User: The target is the excreted virulence factor EspC from Propionibacteriales: MSKRVSPEEIRASATELEKVADRLDDEFDAFLNRVYDIGPAAGEAEMVGQVVGSGLDEAEVVVIEAVESVVDGLHWFVEALRIMADTYEAAEDQNVQHVEEAWPGD
The starting design is a 75-residue minibinder: MPLSAESLLEFLEKQKKNLETAIDILENAYEDAKEYEDDNDDDDDPDFDYKKYYKHYKKRAVTDLDDAMAIVKSL

Modelled complex:
Amino acid sequence: MSKRVSPEEIRASATELEKVADRLDDEFDAFLNRVYDIGPAAGEAEMVGQVVGSGLDEAEVVVIEAVESVVDGLHWFVEALRIMADTYEAAEDQNVQHVEEAWPGD
Amino acid sequence: MPLSAESLLEFLEKQKKNLETAIDILENAYEDAKEYEDDNDDDDDPDFDYKKYYKHYKKRAVTDLDDAMAIVKSL
């Protein structure tokens, strides 16, 4: 049996994926707060920057961009899945309407 | 932005690799910075927390990415 994809299954997957995206986003926010808010100085990145220099800045940018890009991409895909589910439901409804109304004189 | 399940999977795998590499760099950089520290610091080991915290976060983020990829593959 091939996998059937109903609007309900699409929405369930979208919700699961949204939960993962939100979890990743929340964990990233917590991570950034801990890294930059540990102690009043929040100076751990400055100290490492003084030792490592531009390599640290580049790695930080990659982490931020990777996580933000993933979260954004997942939310876009979640929205696409929800639109797909709505479209399938609407097509089913329109198909029923077409059977009842269409072709009165063909 | 990914437009299909396959392109999303490729994107997620790429970002997982980028994330792992970047966090490894940060983890090693904090290890190097620790070698320059004075032994006489009396704080509550915030440097220790950073090293373990980066490693812990990497693991959680990779797990989340793997979870996301598994959901997409199930579609």
Where does it sit?

Advisor: Its two helices cover a largely hydrophobic face of the target. Helix 1 follows target L56 to F77, while helix 2 runs mainly along target S13 to V35. All structures and outcomes here are computed, without experimental confirmation. Each mutant is compared with the template, the best design so far.

User: Binder M1 grazes target G73, Y53 rests on target F31 and R34, and D67 touches target V20 and forms a salt bridge with R23. How is predicted binding affected by M1→R, Y53→M and D67→Y?

Advisor: Negatively. R1 reaches target W76, M53 trades F31 for V35, and Y67 keeps only V20. Losing the salt bridge and the aromatic contact with F31 may both matter.

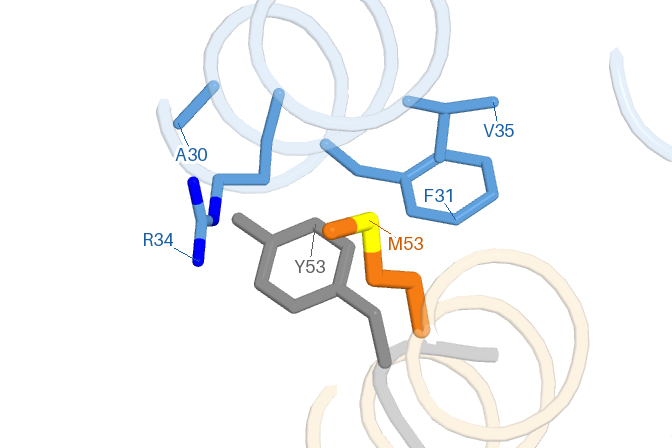
Y53→M near target F31, R34 and V35, with the old side chain gray, the new orange and target residues blue. Here and below, any dashes link polar atoms that lie close in one sampled model; the text goes by what most predictions agree on, which may be fewer bonds.

User: Binder L26 lies against target L56, A59 and E60, and D47 has no steady partner. Do L26→I, D47→T and D67→R undermine the template's predicted binding?

Advisor: Yes, severely, leaving no reliable pose. R67 would put a positive charge beside target R23, a plausible cause.

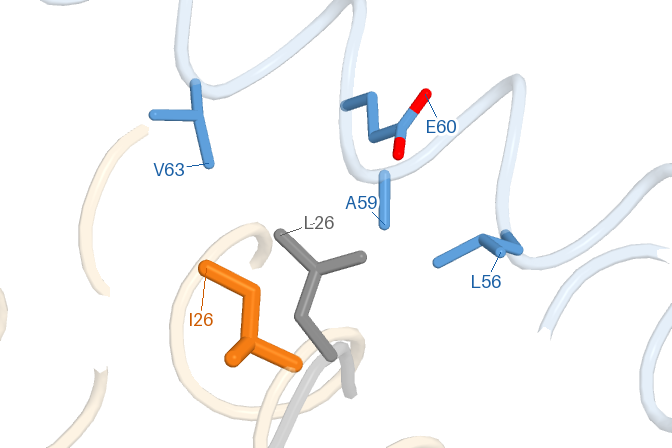
L26→I overlaid on the earlier pose, near target L56, A59 and E60.

User: Binder L8 touches target F77, while L3 and E10 make no steady contact. Is L3→M, L8→F and E10→A a predicted improvement?

Advisor: Yes, and it becomes the template. F8 spans target G73, L74 and F77, M3 brushes F77, and A10 stays clear. Glycine probably leaves room for the ring, though no substitution is tested alone.

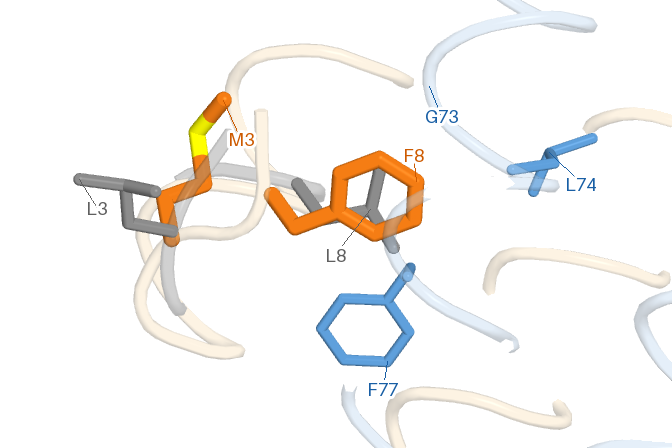
L8→F and L3→M near target G73, L74 and F77.

User: Binder L12 meets target V70 and L74, A22 meets target A59 and V62, and D43 has no regular contact. What do L12→K, A22→V and D43→N do to predicted binding?

Advisor: They weaken it greatly, and no dependable pose emerges. Lysine would bring charge into a hydrophobic patch, and valine may crowd alanine's space.

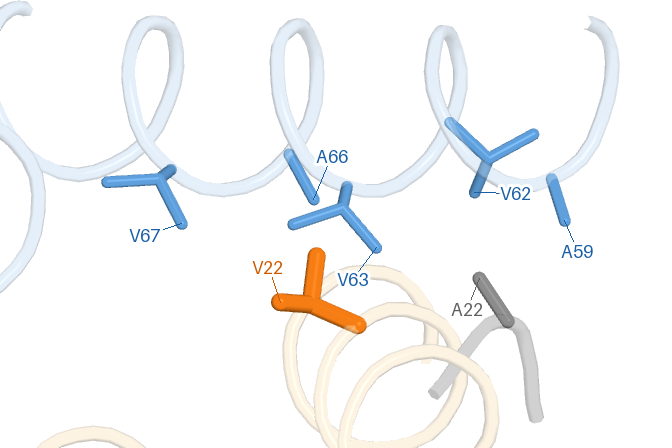
A22→V overlaid on the earlier pose, near target A59 and V62.

User: Binder Y50 skims target I38 and E44, L65 touches target V70, and I71 sits against target S13, E16 and L17. Are Y50→V, L65→Y and I71→Y expected to undermine the template?

Advisor: Yes, badly. The binder's placement becomes uncertain, perhaps because tyrosines are too bulky at 65 and 71.

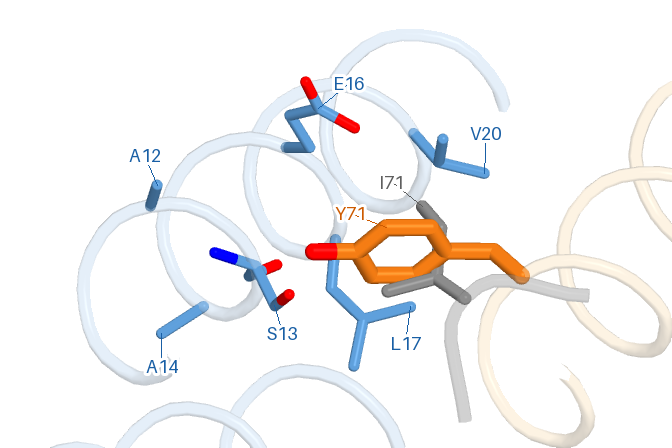
I71→Y overlaid on the earlier pose, near target S13, E16 and L17.

User: Binder R60 touches target E27. D64 also lies near that acid, touches L24 and pairs with R23. Is changing both, with R60→E and D64→E, alongside F8→I, a predicted improvement?

Advisor: No, a step backward. I8 retains only target F77. E64 keeps the salt bridge, but E60 adds another negative charge near target E27. Repulsion and reduced packing are both likely costs.

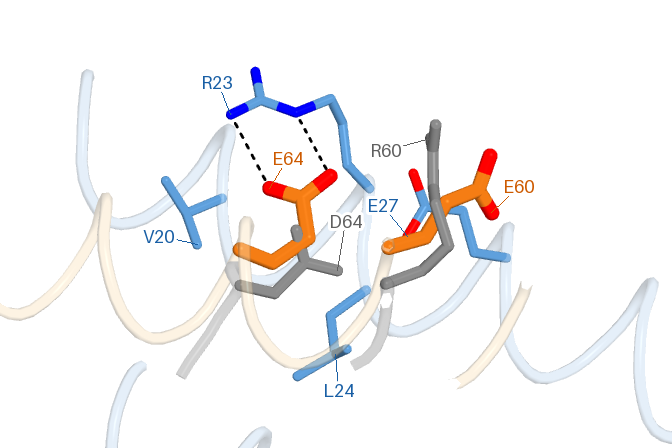
D64→E and R60→E near target R23, L24 and E27.

User: Binder Y54 contacts target F31 and V35, Y57 contacts target E27, F28 and F31, and L26 contacts target L56 and A59. How does predicted binding respond to L26→N, Y54→K and Y57→F?

Advisor: Negatively. K54 keeps both partners and F57 adds target V67, but N26 merely grazes target E60. A new salt bridge from binder K58 to that glutamate apparently cannot offset lost hydrophobic packing along helix 1.

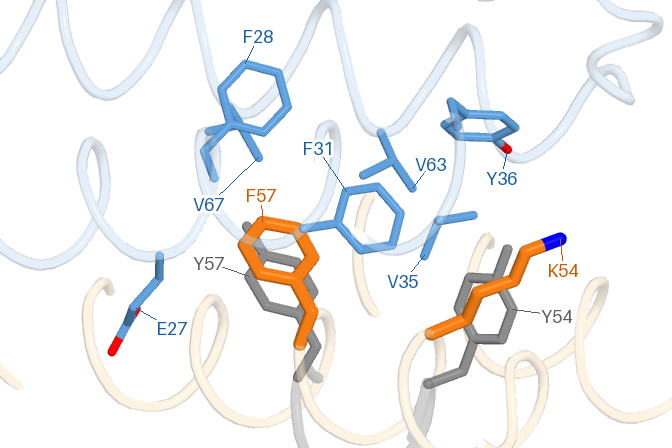
Y57→F and Y54→K near target F28, F31, V35 and V67.

User: Binder A68 sits by target L74, L65 by target V70, and Y50 loosely by target I38 and E44. Do Y50→R, L65→N and A68→G undermine the modelled interface?

Advisor: Yes, heavily, with no trustworthy pose remaining. Asparagine removes a hydrophobic side chain, and glycine may loosen helix 2.

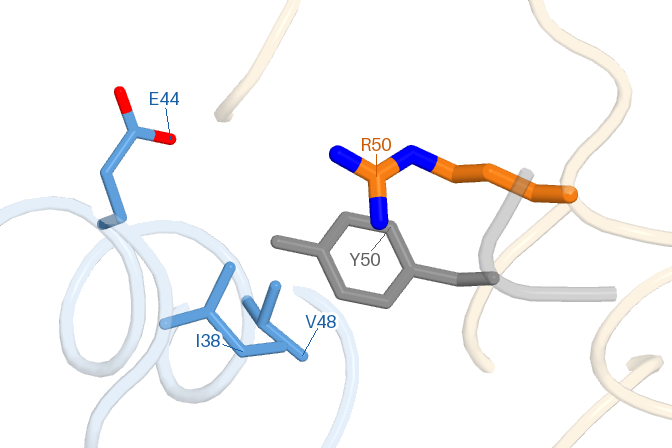
Y50→R overlaid on the earlier pose, near target I38 and E44.

User: Binder Q15 touches target V70, and Y50 and Y57 retain their contacts. Is Q15→N, Y50→L and Y57→F predicted to improve on the template?

Advisor: Yes, and all three carry forward. N15 keeps V70, L50 settles against target V35, and F57 adds target L24 and V67. Dropping the hydroxyl may suit that hydrophobic pocket, but Y57→F also appears in a poorer mutant, so it guarantees nothing.

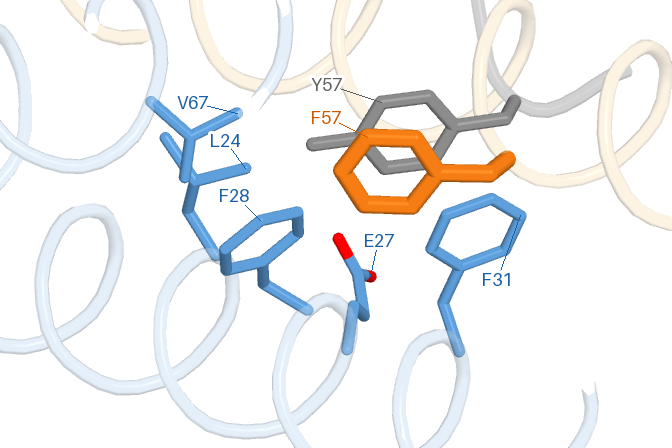
Y57→F among target L24, E27, F28, F31 and V67.

User: Binder M1 now touches target F77, and R60 still touches target E27. How is predicted binding affected by M1→S and R60→L?

Advisor: Positively, giving a new template. S1 has no steady partner, L60 stays against E27, and binder Y30 gains target L56. The contacts don't clearly explain the gain, but position 60 seems not to need a positive charge.

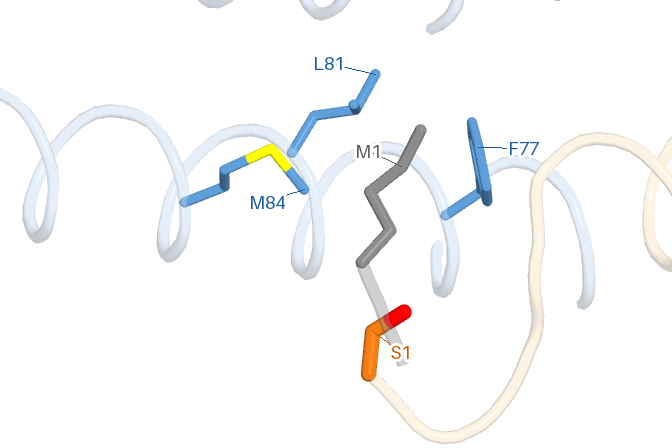
M1→S near target F77, L81 and M84.

User: Binder A29 touches target L56, and A68 now lightly meets target L17, V20 and L74. Do A29→S and A68→V undermine predicted binding?

Advisor: Yes, drastically, and the pose is unresolved. Valine may overfill the space at 68 and, like glycine, favors helices less than alanine. Serine's polarity could also hurt.

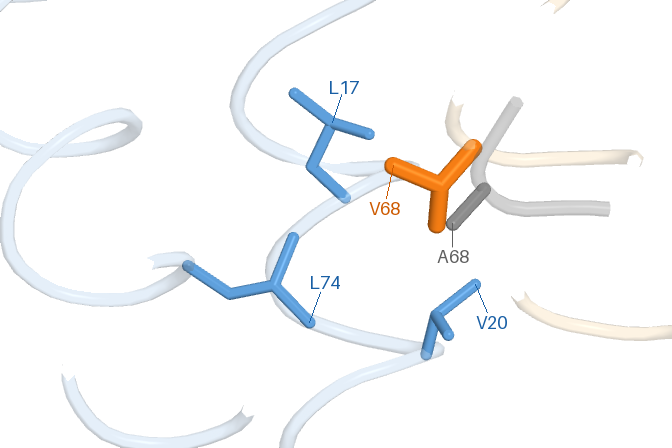
A68→V near target L17, V20 and L74.

User: Binder A5 grazes target F77, P46 has no steady contact, and Y54 rests on target F31. Is A5→P, P46→A and Y54→K a predicted improvement?

Advisor: No, a large step backward, without a credible pose. Removing the ring beside F31 is one suspect, though either proline change could alter a helix.

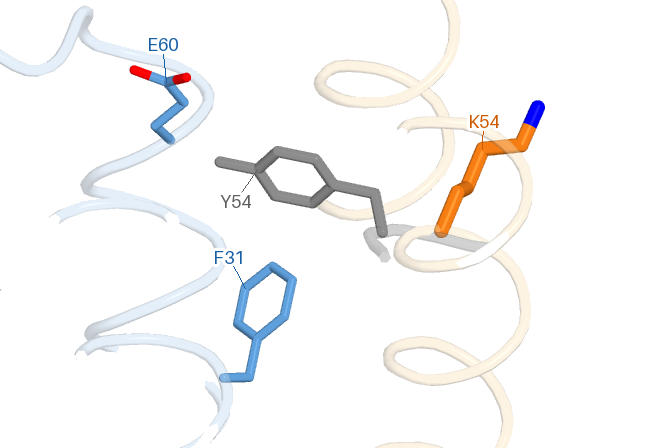
Y54→K near target F31 and E60.

User: Binder D38 and D47 lack steady partners. What happens to predicted binding when D38→F and D47→K accompany Y54→K?

Advisor: It falls sharply, and the binder adopts a different pose. F38 meets target T87 and Y88, K47 brushes target I83 and T87, and K54 has no lasting contact. These new contacts appear a poor replacement for the original fit.

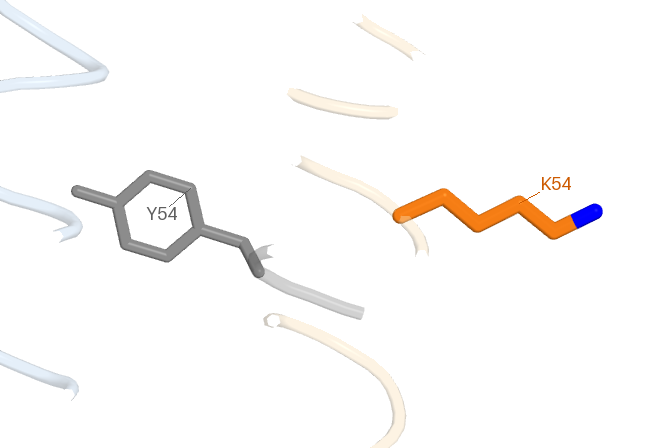
Y54→K, with the old binder overlaid on the new pose and no target residue close enough to draw.

User: Binder M3 grazes target F77, F11 covers target S69, V70 and G73, and D64 pairs with target R23. Are M3→W, F11→L and D64→Y expected to undermine the template?

Advisor: Yes, greatly. W3 reaches target W76, but L11 loses steady contact, and Y64 touches target R23, L24 and E27 without a salt bridge. Both losses probably contribute.

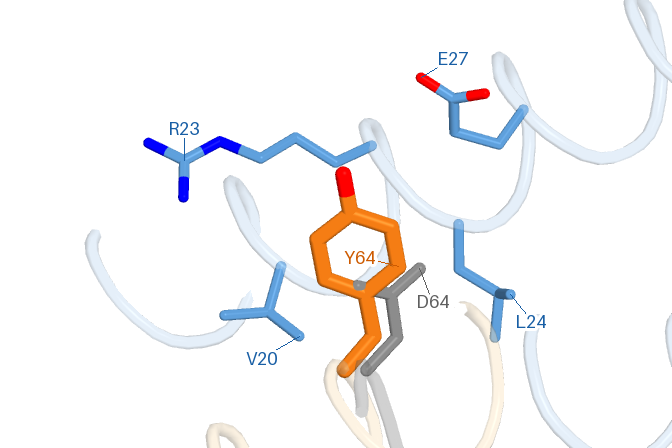
D64→Y near target R23, L24 and E27.

User: Binder D66 has no regular contact. Is D66→S with Y54→K, replacing the ring against target F31, a predicted improvement?

Advisor: No, it is far worse, with no settled pose. Since D66 is outside the interface, suspicion falls mainly on K54.

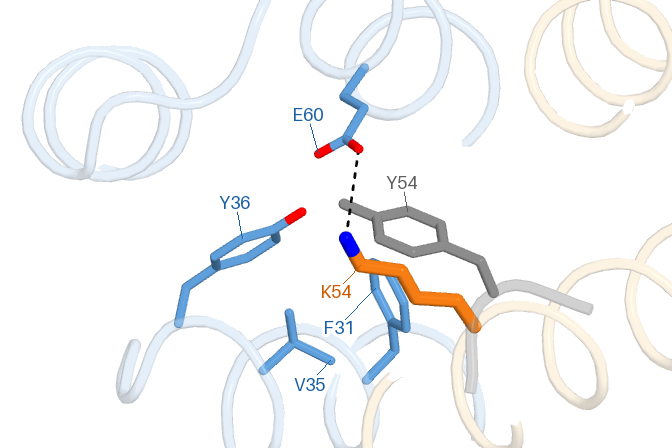
Y54→K near target F31, V35, Y36 and E60.

User: How is predicted binding affected by just P46→A, away from the contacts, and Y54→K?

Advisor: Very negatively, and the pose is again uncertain, so A5→P isn't needed for that loss. Every K54 mutant falls behind, suggesting tyrosine matters here, although lysine is never tested alone and one earlier mutant retains its contacts.

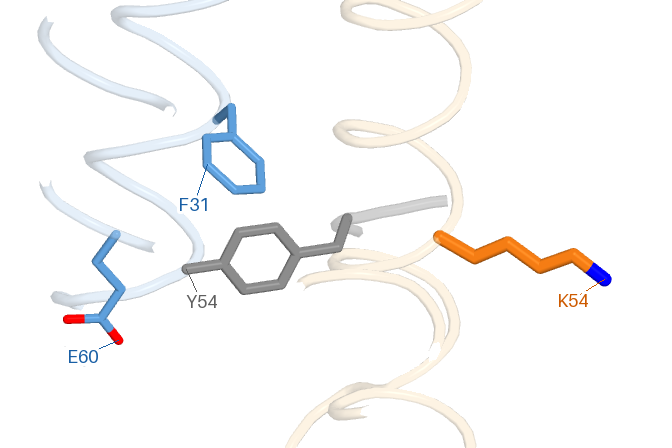
Y54→K overlaid on the earlier pose, near target F31 and E60.

User: Binder A33 has no steady partner, while Y53 touches target F31 and hydrogen-bonds to R34. Do A33→I and Y53→T undermine predicted binding?

Advisor: No, the mutant keeps pace, and the template stays. I33 remains clear of the target, and T53 preserves both contacts and the hydrogen bond. A ring seems dispensable at 53.

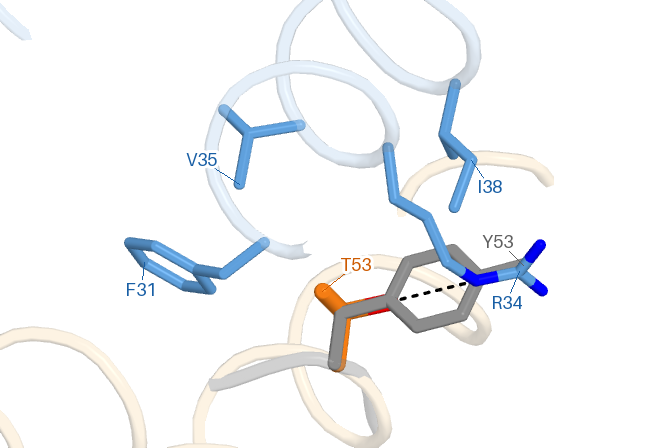
Y53→T near target F31, R34, V35 and I38.

User: Binder L65 touches target V70, A68 lies near target L17, V20 and L74, and I71 meets target S13, E16 and L17. Is L65→V, A68→P and I71→F a predicted improvement?

Advisor: No, a major step backward that leaves no convincing pose. Proline probably disrupts helix 2, and the other two may fit poorly.

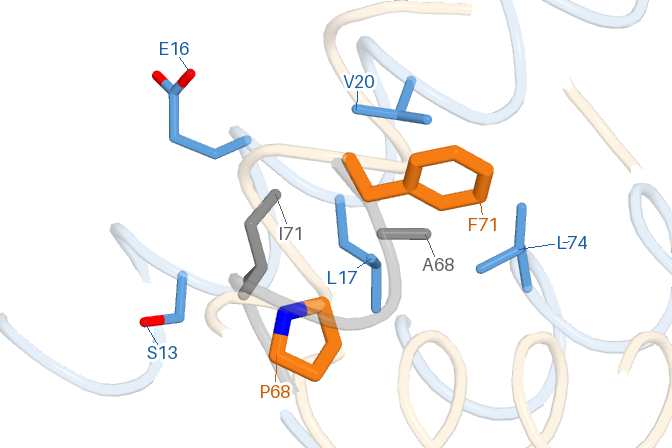
I71→F and A68→P overlaid on the earlier pose, near target L17, V20 and L74.

User: Binder N18 only brushes target V62, and D38 has no steady contact. How is predicted binding affected by N18→L and D38→F?

Advisor: It isn't, really, so neither is kept. L18 still brushes V62 and F38 finds no partner. Added hydrophobicity seems to offer little where it cannot pack.

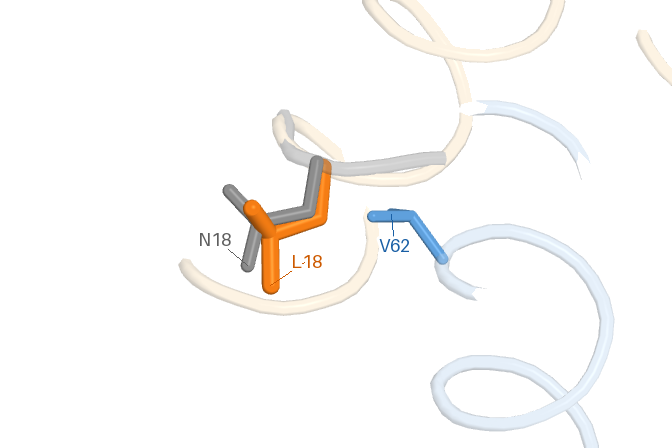
N18→L near target V62.

User: Which design is best overall?

Advisor: The template carrying M1→S, L3→M, L8→F, E10→A, Q15→N, Y50→L, Y57→F and R60→L, which has a confident modelled interface and is predicted to bind far better than the start: SPMSAESFLAFLEKNKKNLETAIDILENAYEDAKEYEDDNDDDDDPDFDLKKYYKHFKKLAVTDLDDAMAIVKSL

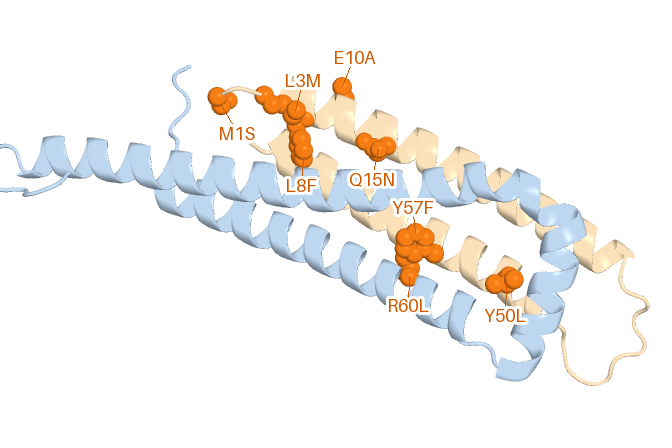
The final complex, with the target pale blue, the binder pale orange and side chains that differ from the start as orange spheres.

User: What does this target want from a binder?

Advisor: The predictions favor hydrophobic packing along both helices, though grouped substitutions make individual roles tentative. On binder helix 1, that means aromatic F8 and F11 around target G73, leucines at 12, 19 and 26 against the stretch from target L74 to L56, and small A22 by target A59 and V62.

On binder helix 2, they favor L50 by target V35, aromatic Y54 and F57 against target F31, uncharged L60 by target E27, and acidic D64 and D67 paired with target R23. Aliphatic L65 and I71 meet target V70 and L17, with alanine between them at 68. Position 53 accepts tyrosine or threonine.

They disfavor lysine at 12 or 54, extra negative charge near target E27, giving up the R23 salt bridges, rings at 65 or 71, and glycine, valine or proline at 68.